The target is a DUF5082 domain-containing protein from Bacillaceae.

Target sequence: MDLWKALDGLKADVSGDITALQAKIRRLQKANSKIAAEQGAGQTEIKAINKPELSASWKGPRADGFDQSRDAAFKDMEKVFNEDYEEYQTQISAKISELQLQADFLSAQQWALERAEDALNAVDDTLDTAKDKLADVGDQLNSIRKGLFS

Starting binder sequence: MIKELKELLKIVKSMSRFKDKVKEIFADMDEDELEGMLKILDRQDRSAKRLSRAIKEAIEEAEEEEEEEEEE

This is the structural model for those sequences.
């Protein structure tokens, strides 16, 4: 009785954790795609900022000073959209890869729980094997929740 | 020229929309993930504010020059 309750509990926990990880992966993938779209829009918009035609009537040291300030701001913005946005997206992709590895590991534990269930359905002489598998999965799940793979 | 500078200022001011969109995109995300993007947006916002100030100064100078030309 207690072994069957422990098995059902671990199966529910592993399944729930896989679902939560997959949901977070989908949210991060969607966020990365949306950030990439904003990166592209920003890259296009800063080109328009850099090319307003100033009339021929505005010349001299003050116009040169404005052009220098505009150039500096454009270069700063170009770095943000070309480098900082890209670096952030790379960091999020690395996080997605970490979460996928955790989800894959939990899928392997789900398989192990199915094998423990098969052992419990067999004759009583497999009981110690099933208990050992349940304990192992419980320990590994706690490690994942504490961020062992982060 | 003042019209062109005012149009440029509108474009630069519209870039503040990125902060609103990022907050929406990350509404259900962990604080650490949002904070990382917010640091990038702070750099972007400072650059936009510097350019906005330069544009506003250019508009003021262009208005002064037009007044001097009209008096002549």
């Amino acid at each position: 009785m207690d072994l069957w309750k422990a098995l059902d509990g671990l199966k529910a926990d592993v399944s729930g954790d896989i679902t939560a990880l997959q949901a977070k992966i989908r949210r991060l993938q969607k966020a990365n795609s949306k950030i990439a779209a904003e990166q592209g829009a920003g890259q296009t918009e800063i080109k328009a900022i850099n090319k307003p035609e100033l009339s021929a009537s505005w010349k001299g040291p003050r116009a040169d000073g404005f052009d220098q300030s505009r150039d500096a701001a454009f270069k700063d913005m170009e770095k943000v959209f070309n480098e900082d946005y890209e670096e952030y997206q790379t960091q999020i992709s690395a996080k997605i890869s970490e979460l996928q590895l955790q989800a894959d590991f939990l899928s392997a534990q789900q398989w192990a729980l199915e094998r423990a269930e098969d052992a419990l359905n067999a004759v009583d002489d497999t009981l110690d094997t099933a208990k050992d598998k349940l304990a192992d999965v419980g320990d590994q799940l706690n490690s994942i929740r504490k961020g062992l793979f982060s | 020229m003042i019209k062109e500078l005012k149009e440029l200022l509108k474009i630069v001011k519209s870039m503040s929309r990125f902060k609103d969109k990022v907050k929406e995109i990350f509404a259900d995300m962990d604080e650490d993930e949002l904070e990382g993007m917010l640091k990038i947006l702070d750099r972007q916002d400072r650059s936009a504010k510097r350019l906005s100030r330069a544009i506003k100064e250019a508009i003021e100078e262009a208005e002064e020059e037009e007044e001097e030309e009209e008096e002549e």

All structures and outcomes here come from a prediction model and its interface score, without experimental confirmation.

The first variant combines L5I, I25A and M37I. Binder Leu5 rests on target Phe66, Ile25 on target Ala31 and Lys34, and Met37 on target Ile35, Tyr85 and Tyr88. Predicted affinity decreases, so the starting binder remains the working design. No reliable pose emerges, though reshaping these hydrophobic side chains together may spoil their fit.

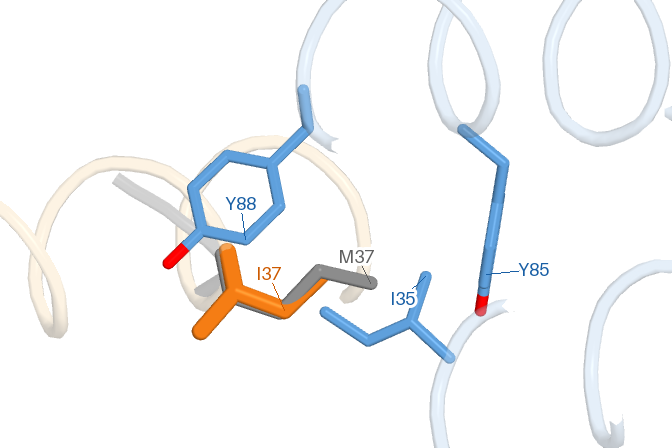
M37I beside target Ile35, Tyr85 and Tyr88, with the old side chain gray, the new one orange and target residues blue. Dashes in these pictures mark polar contacts in a single prediction; only those that persist from model to model count as bonds in the text.

Next come I11T, M29L and D32E. Of these binder residues, only Met29, in the loop between the helices, steadily touches the target, at Arg27 and Leu28. The variant is superior by the score and becomes the working design. Leu29 keeps those contacts, Thr11 grazes target Glu45 and Ala48, and Glu32 has no steady partner, so the cause is unclear.

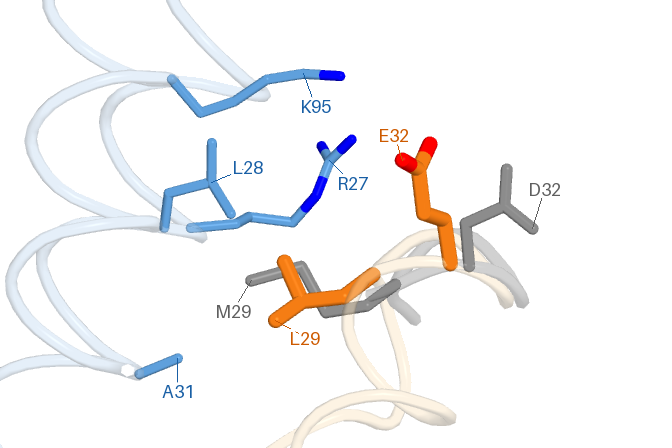
M29L and D32E with target Arg27, Leu28, Ala31 and Lys95.

D30S, I40E and A54D alter Asp30, salt-bridged to target Lys24; Ile40, lying against target Asp84, Tyr85 and Tyr88; and Ala54, brushing target Phe66 and Ser69. Predicted affinity decreases sharply. The binder cannot be placed reliably, perhaps because the new carboxylates would face aromatic rings and, at position 40, another acid.

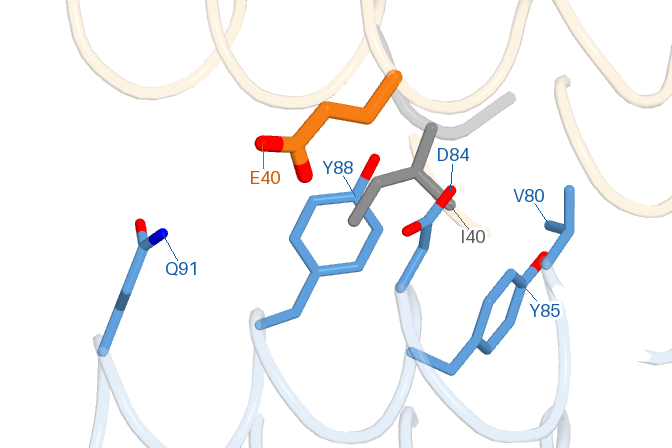
I40E with target Asp84, Tyr85 and Tyr88.

R43Y, S47A and I55V lie along the binder's second helix, where Arg43 pairs with target Asp84, Ser47 meets target Met77 and Ile55 meets target Phe66. This is a poorer predicted binder. Ala47 and Val55 keep their partners, while Tyr43 hydrogen-bonds to target Asp76 and touches Val80. The lost salt bridge may matter, as may packing lost around the binder's loop.

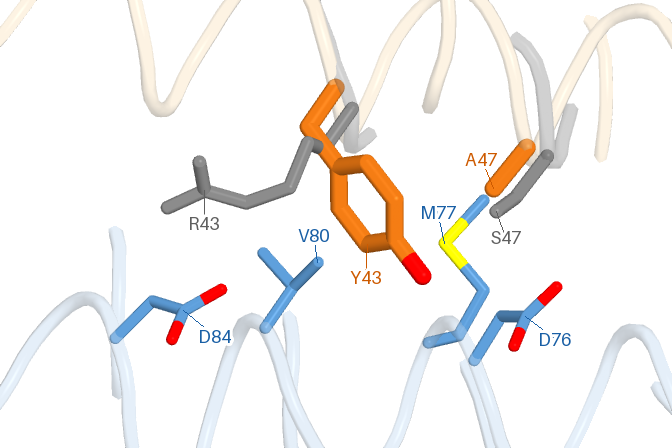
R43Y and S47A with target Asp76, Met77, Val80 and Asp84.

Another variant carries E4R, M37E and A48V. Binder Glu4 touches target Pro52, Met37 sits against target Ile35, Tyr85 and Tyr88, and Ala48 skims target Met77. It is inferior by the score. Val48 settles against Met77, but Arg4 has no steady contact and Glu37 only grazes target Gln91. A charge probably suits methionine's hydrophobic site badly, although its effect is not isolated.

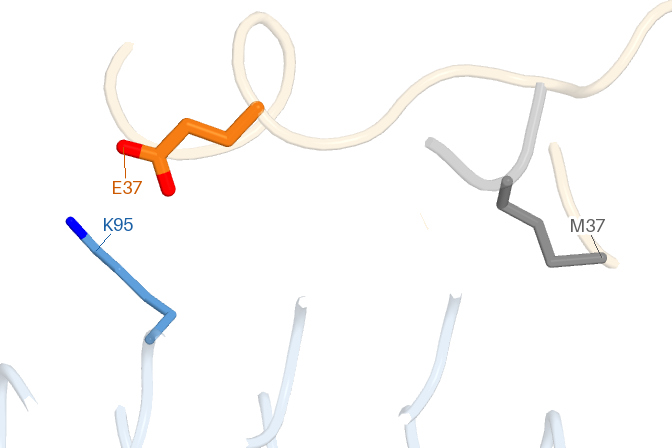
M37E with target Lys95, the old binder superimposed on the new pose.

R50V alone replaces a binder arginine that forms a salt bridge with target Asp76. Predicted affinity increases, and the mutation is kept. Val50 has no steady target contact, but binder Arg17 now leans on target Glu38, and Leu29 on target Lys24. The bridge appears dispensable, and the benefit may come indirectly from a shift in how the binder sits.

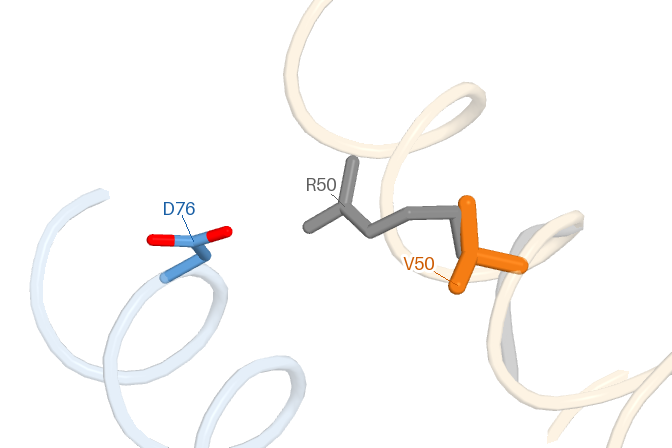
R50V with target Asp76.

S14N, F26L and I40V follow. Binder Ser14 brushes target Glu45, Phe26 contacts target Ile35 and Tyr88, and Ile40 contacts target Asp84, Tyr85 and Tyr88. The result is a poorer predicted binder. Asn14 finds no steady partner, Leu26 loses Ile35 and Val40 loses Tyr88, suggesting that smaller side chains underfill this hydrophobic patch.

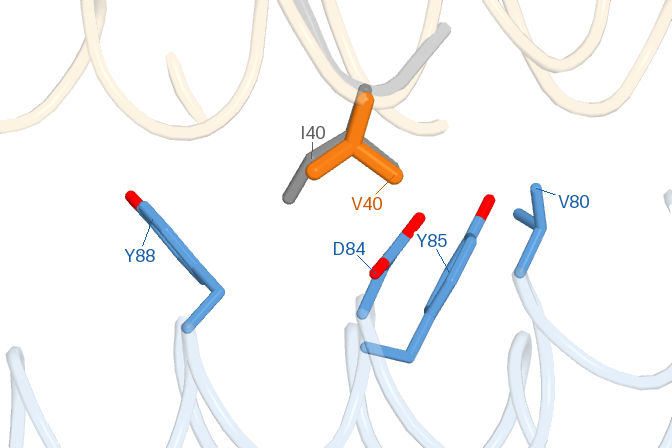
I40V with target Val80, Asp84, Tyr85 and Tyr88.

F18L removes a binder ring that lies against target Lys34, Ile35 and Glu38. Predicted affinity decreases. Leu18 touches target Glu38 and Tyr85, and neighboring binder Arg17 loses its salt bridges to target Glu38 and Glu45. Leucine's shape may seat this stretch of helix less well, even though the position stays hydrophobic.

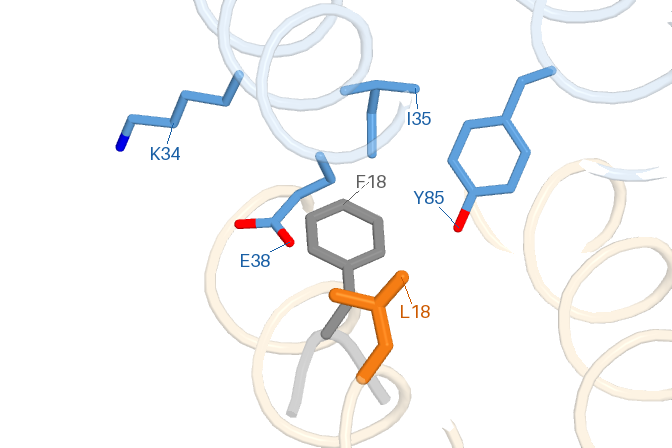
F18L with target Lys34, Ile35, Glu38 and Tyr85.

E4R now appears by itself, replacing the glutamate that rests on target Pro52. The variant is inferior by the score. Arg4 only skims target Leu54, although binder Val12 gains contact with target Ile49. Losing the hold on Pro52 is a plausible cause, and may also have contributed to the earlier E4R result.

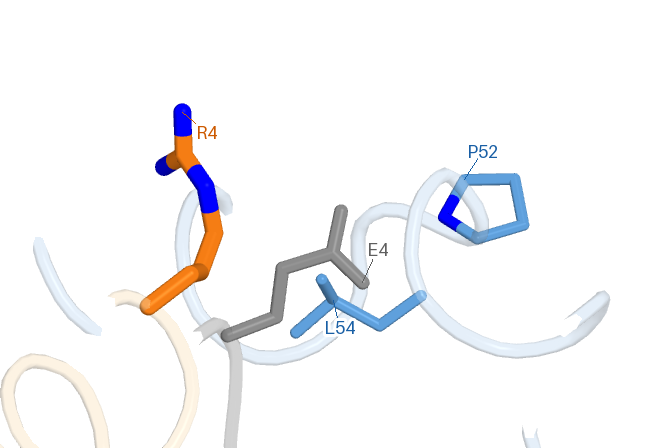
E4R with target Pro52 and Leu54.

E4Q, L41M and E61K change Glu4, on target Pro52; Leu41, just reaching target Tyr85; and Glu61, salt-bridged to target Arg62. This is a much poorer predicted binder. Gln4 moves to target Leu54 and Met41 lies against Tyr85, while Lys61 stays beside Arg62 without the bridge. That charge reversal is a likely contributor, though contacts also shift around binder Arg17 and Phe18.

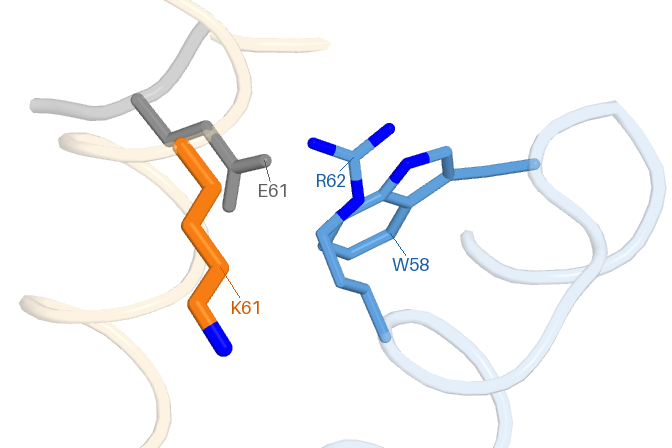
E61K with target Trp58 and Arg62.

M15L replaces a binder methionine nestled against target Ile46 and Met77. The variant is a better predicted binder and becomes the working design. Leu15 keeps both partners and adds target Ile49, while binder Leu8 gains target Phe66. The branched, less flexible leucine probably fits this nonpolar surface more snugly.

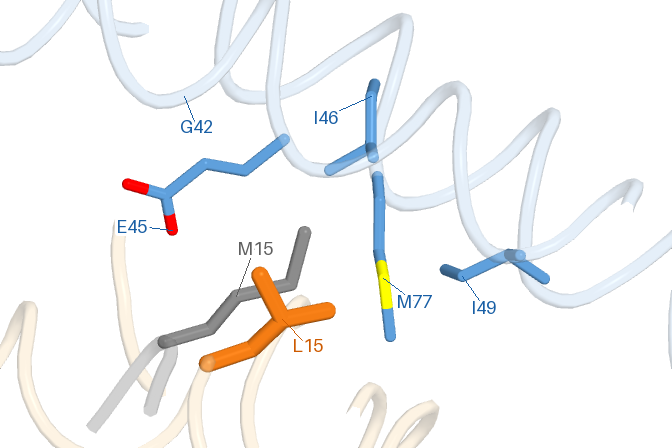
M15L with target Ile46, Ile49 and Met77.

S14T adds a methyl group to a binder serine with no steady target contact. Predicted affinity decreases. Thr14 grazes target Glu45, and packing is redistributed: binder Leu15 gains target Glu45 and Phe81, while binder Phe18 loses target Ala41 and Gly42. These mixed changes offer no clear explanation.

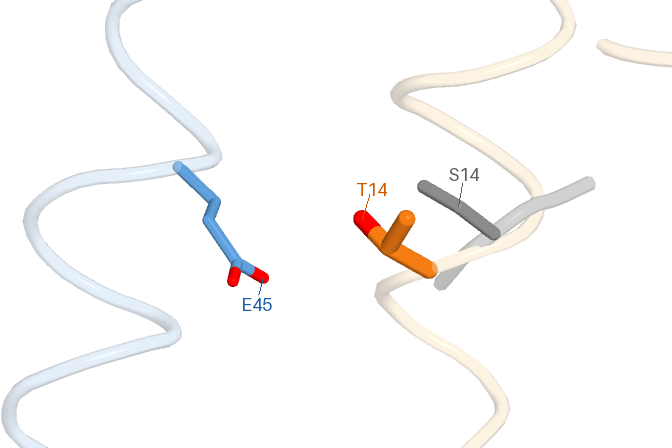
S14T with target Glu45.

E4D, E33R and L41R arrive together. Binder Glu4 touches target Pro52 and Leu54, and Leu41 touches target Tyr85. Binder Glu33 pairs with target Lys24, contacts Leu28 and makes a backbone hydrogen bond with Tyr88. The variant is far inferior by the score. Asp4 keeps its contacts, but Arg33 loses the salt bridge and approaches target Lys95, and Arg41 merely brushes target Phe81 and Tyr85. Charge repulsion and lost hydrophobic packing could both contribute.

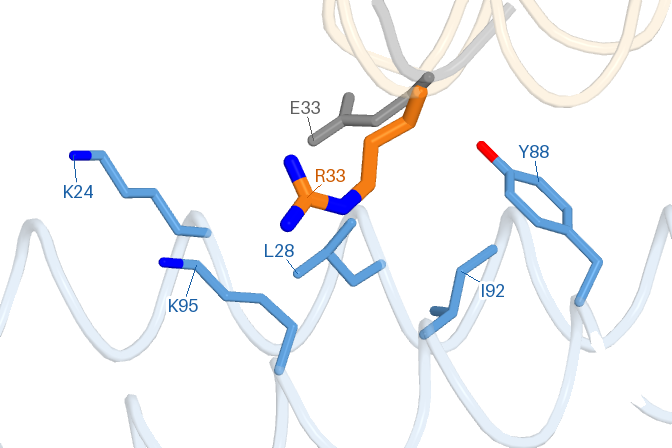
E33R with target Lys24, Leu28, Tyr88 and Lys95.

E33Q, A58E and E61D affect Glu33, paired with target Lys24; Ala58, against target Trp58; and Glu61, paired with target Arg62. Predicted affinity decreases greatly. Glu58 and Asp61 both form salt bridges with Arg62, while Gln33 keeps target Leu28 and Tyr88 but loses Lys24. The missing charge at position 33 may be responsible, though crowding near Trp58 is also possible.

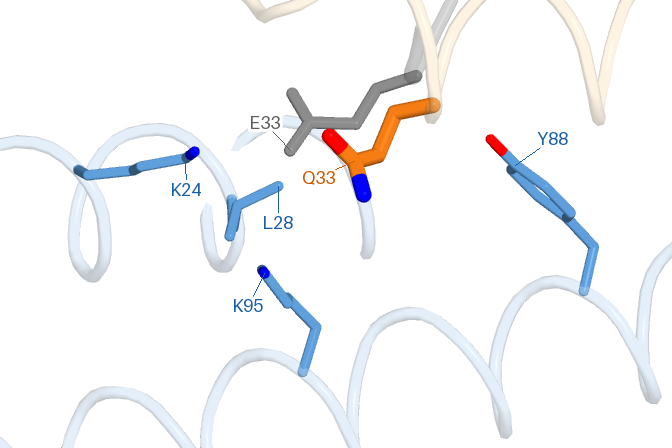
E33Q with target Lys24, Leu28, Tyr88 and Lys95.

The next mutations are L15E, F18K and S47T. Binder Leu15 contacts target Ile46, Ile49 and Met77; Phe18 covers target Ala41, Gly42, Glu45 and Phe81; and Ser47 touches target Ala73 and hydrogen-bonds to Asp76. The result is a far poorer predicted binder. Thr47 meets Ala73 and Met77, and Lys18 bridges to target Glu38 and Glu45, but Glu15 loses its packing and sits near the like-charged Glu45. New salt bridges apparently cannot replace the hydrophobic contacts.

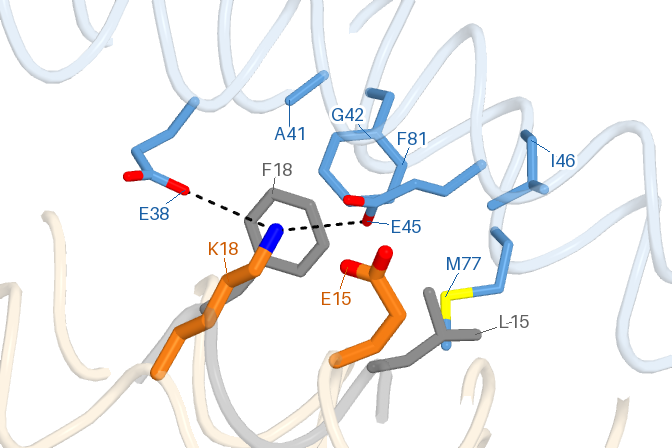
F18K and L15E with target Glu38, Glu45, Ile46, Met77 and Phe81.

S14T returns with F18I and V22S. Binder Ser14 has no steady partner, Phe18 covers target Ala41, Gly42, Glu45 and Phe81, and Val22 skims target Tyr85. Predicted affinity increases, and all three enter the working design. Thr14 rests on Glu45, Ile18 retains Ala41 and Phe81, and Ser22 hydrogen-bonds to Tyr85. Since S14T alone was unfavorable, the gain presumably depends on one or both of its companions.

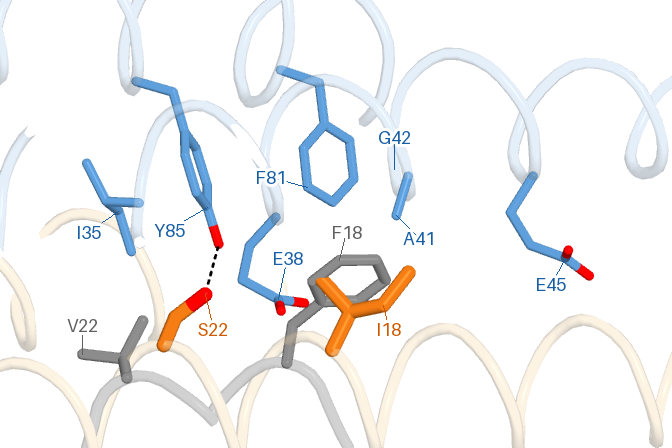
F18I and V22S with target Ala41, Glu45, Phe81 and Tyr85.

G36P, K39R and S47A involve Gly36, which grazes target Tyr88; Lys39, which has no steady contact; and Ser47, now only brushing target Ala73, Asp76 and Met77. Predicted affinity is essentially unchanged, and the working design stands. Pro36 settles on Tyr88, Ala47 on Met77, and Arg39 stays free. Losses elsewhere, including binder Leu8's contact with target Phe66, may offset these gains.

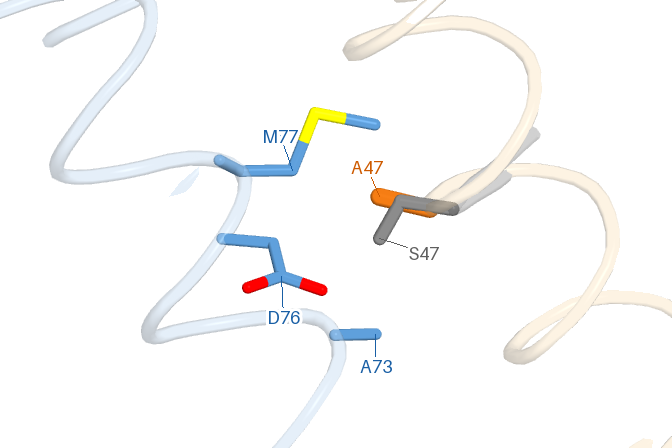
S47A with target Ala73, Asp76 and Met77.

L8G, E33A and E61P replace Leu8, lodged against target Ile49, Pro52 and Phe66; Glu33, now bridging target Lys24 and Lys95; and Glu61, paired with target Arg62. The variant is far inferior by the score and yields no dependable pose. Removing those side chains probably costs packing and charge pairing, and glycine and proline may also destabilize the helices.

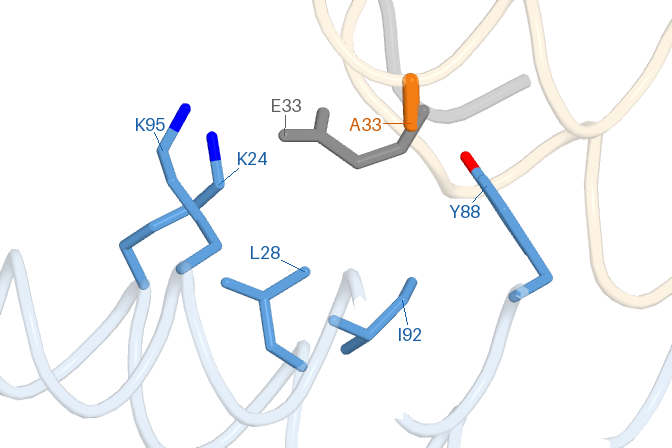
E33A superimposed on the earlier design's pose, with target Lys24, Leu28, Tyr88 and Lys95.

The best design overall carries I11T, S14T, M15L, F18I, V22S, M29L, D32E and R50V. It has a confidently modelled interface and is a far better predicted binder than the start.

Final binder sequence: MIKELKELLKTVKTLSRIKDKSKEIFADLDEEELEGMLKILDRQDRSAKVLSRAIKEAIEEAEEEEEEEEEE

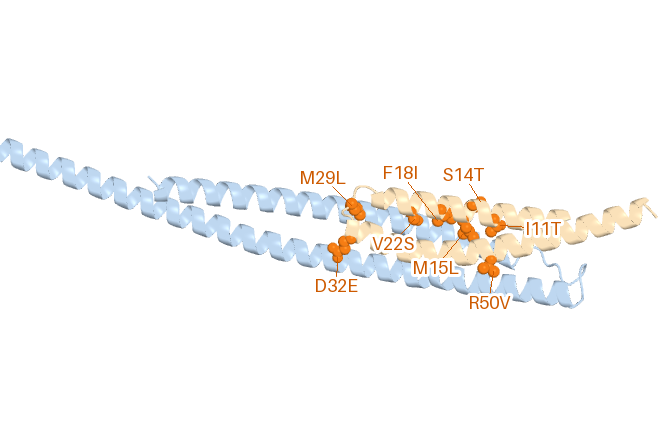
The final complex, with the target pale blue, the binder pale orange and side chains that differ from the start as orange spheres.

Against this target, the predictions favor a long hydrophobic face spanning both binder helices. Leu5, Leu8 and Leu15 cover target Phe66, Ile49, Ile46 and Met77, with leucine preferred over methionine at position 15. Ile25, Phe26, Met37 and Ile40 supply bulk around target Ile35, Tyr85 and Tyr88. Position 18 appears sensitive to shape and context: leucine alone is disfavored, while isoleucine is favored together with Thr14 and Ser22, whose hydroxyl can pair with target Tyr85.

At the ends of that face, the predictions favor acidic residues: binder Asp30, Glu32 and Glu33 toward target Lys24 and Lys95, and Glu61 toward target Arg62. The salt bridge from binder position 50 can be spared. They disfavor arginine at position 4, charges at positions 15, 18, 37, 40 and 41, smaller side chains at 8, 25, 26 and 40, and loss of the negative charge at 33 or 61. Most of these warnings come from combined mutations, so the overall pattern is firmer than the case for any one position.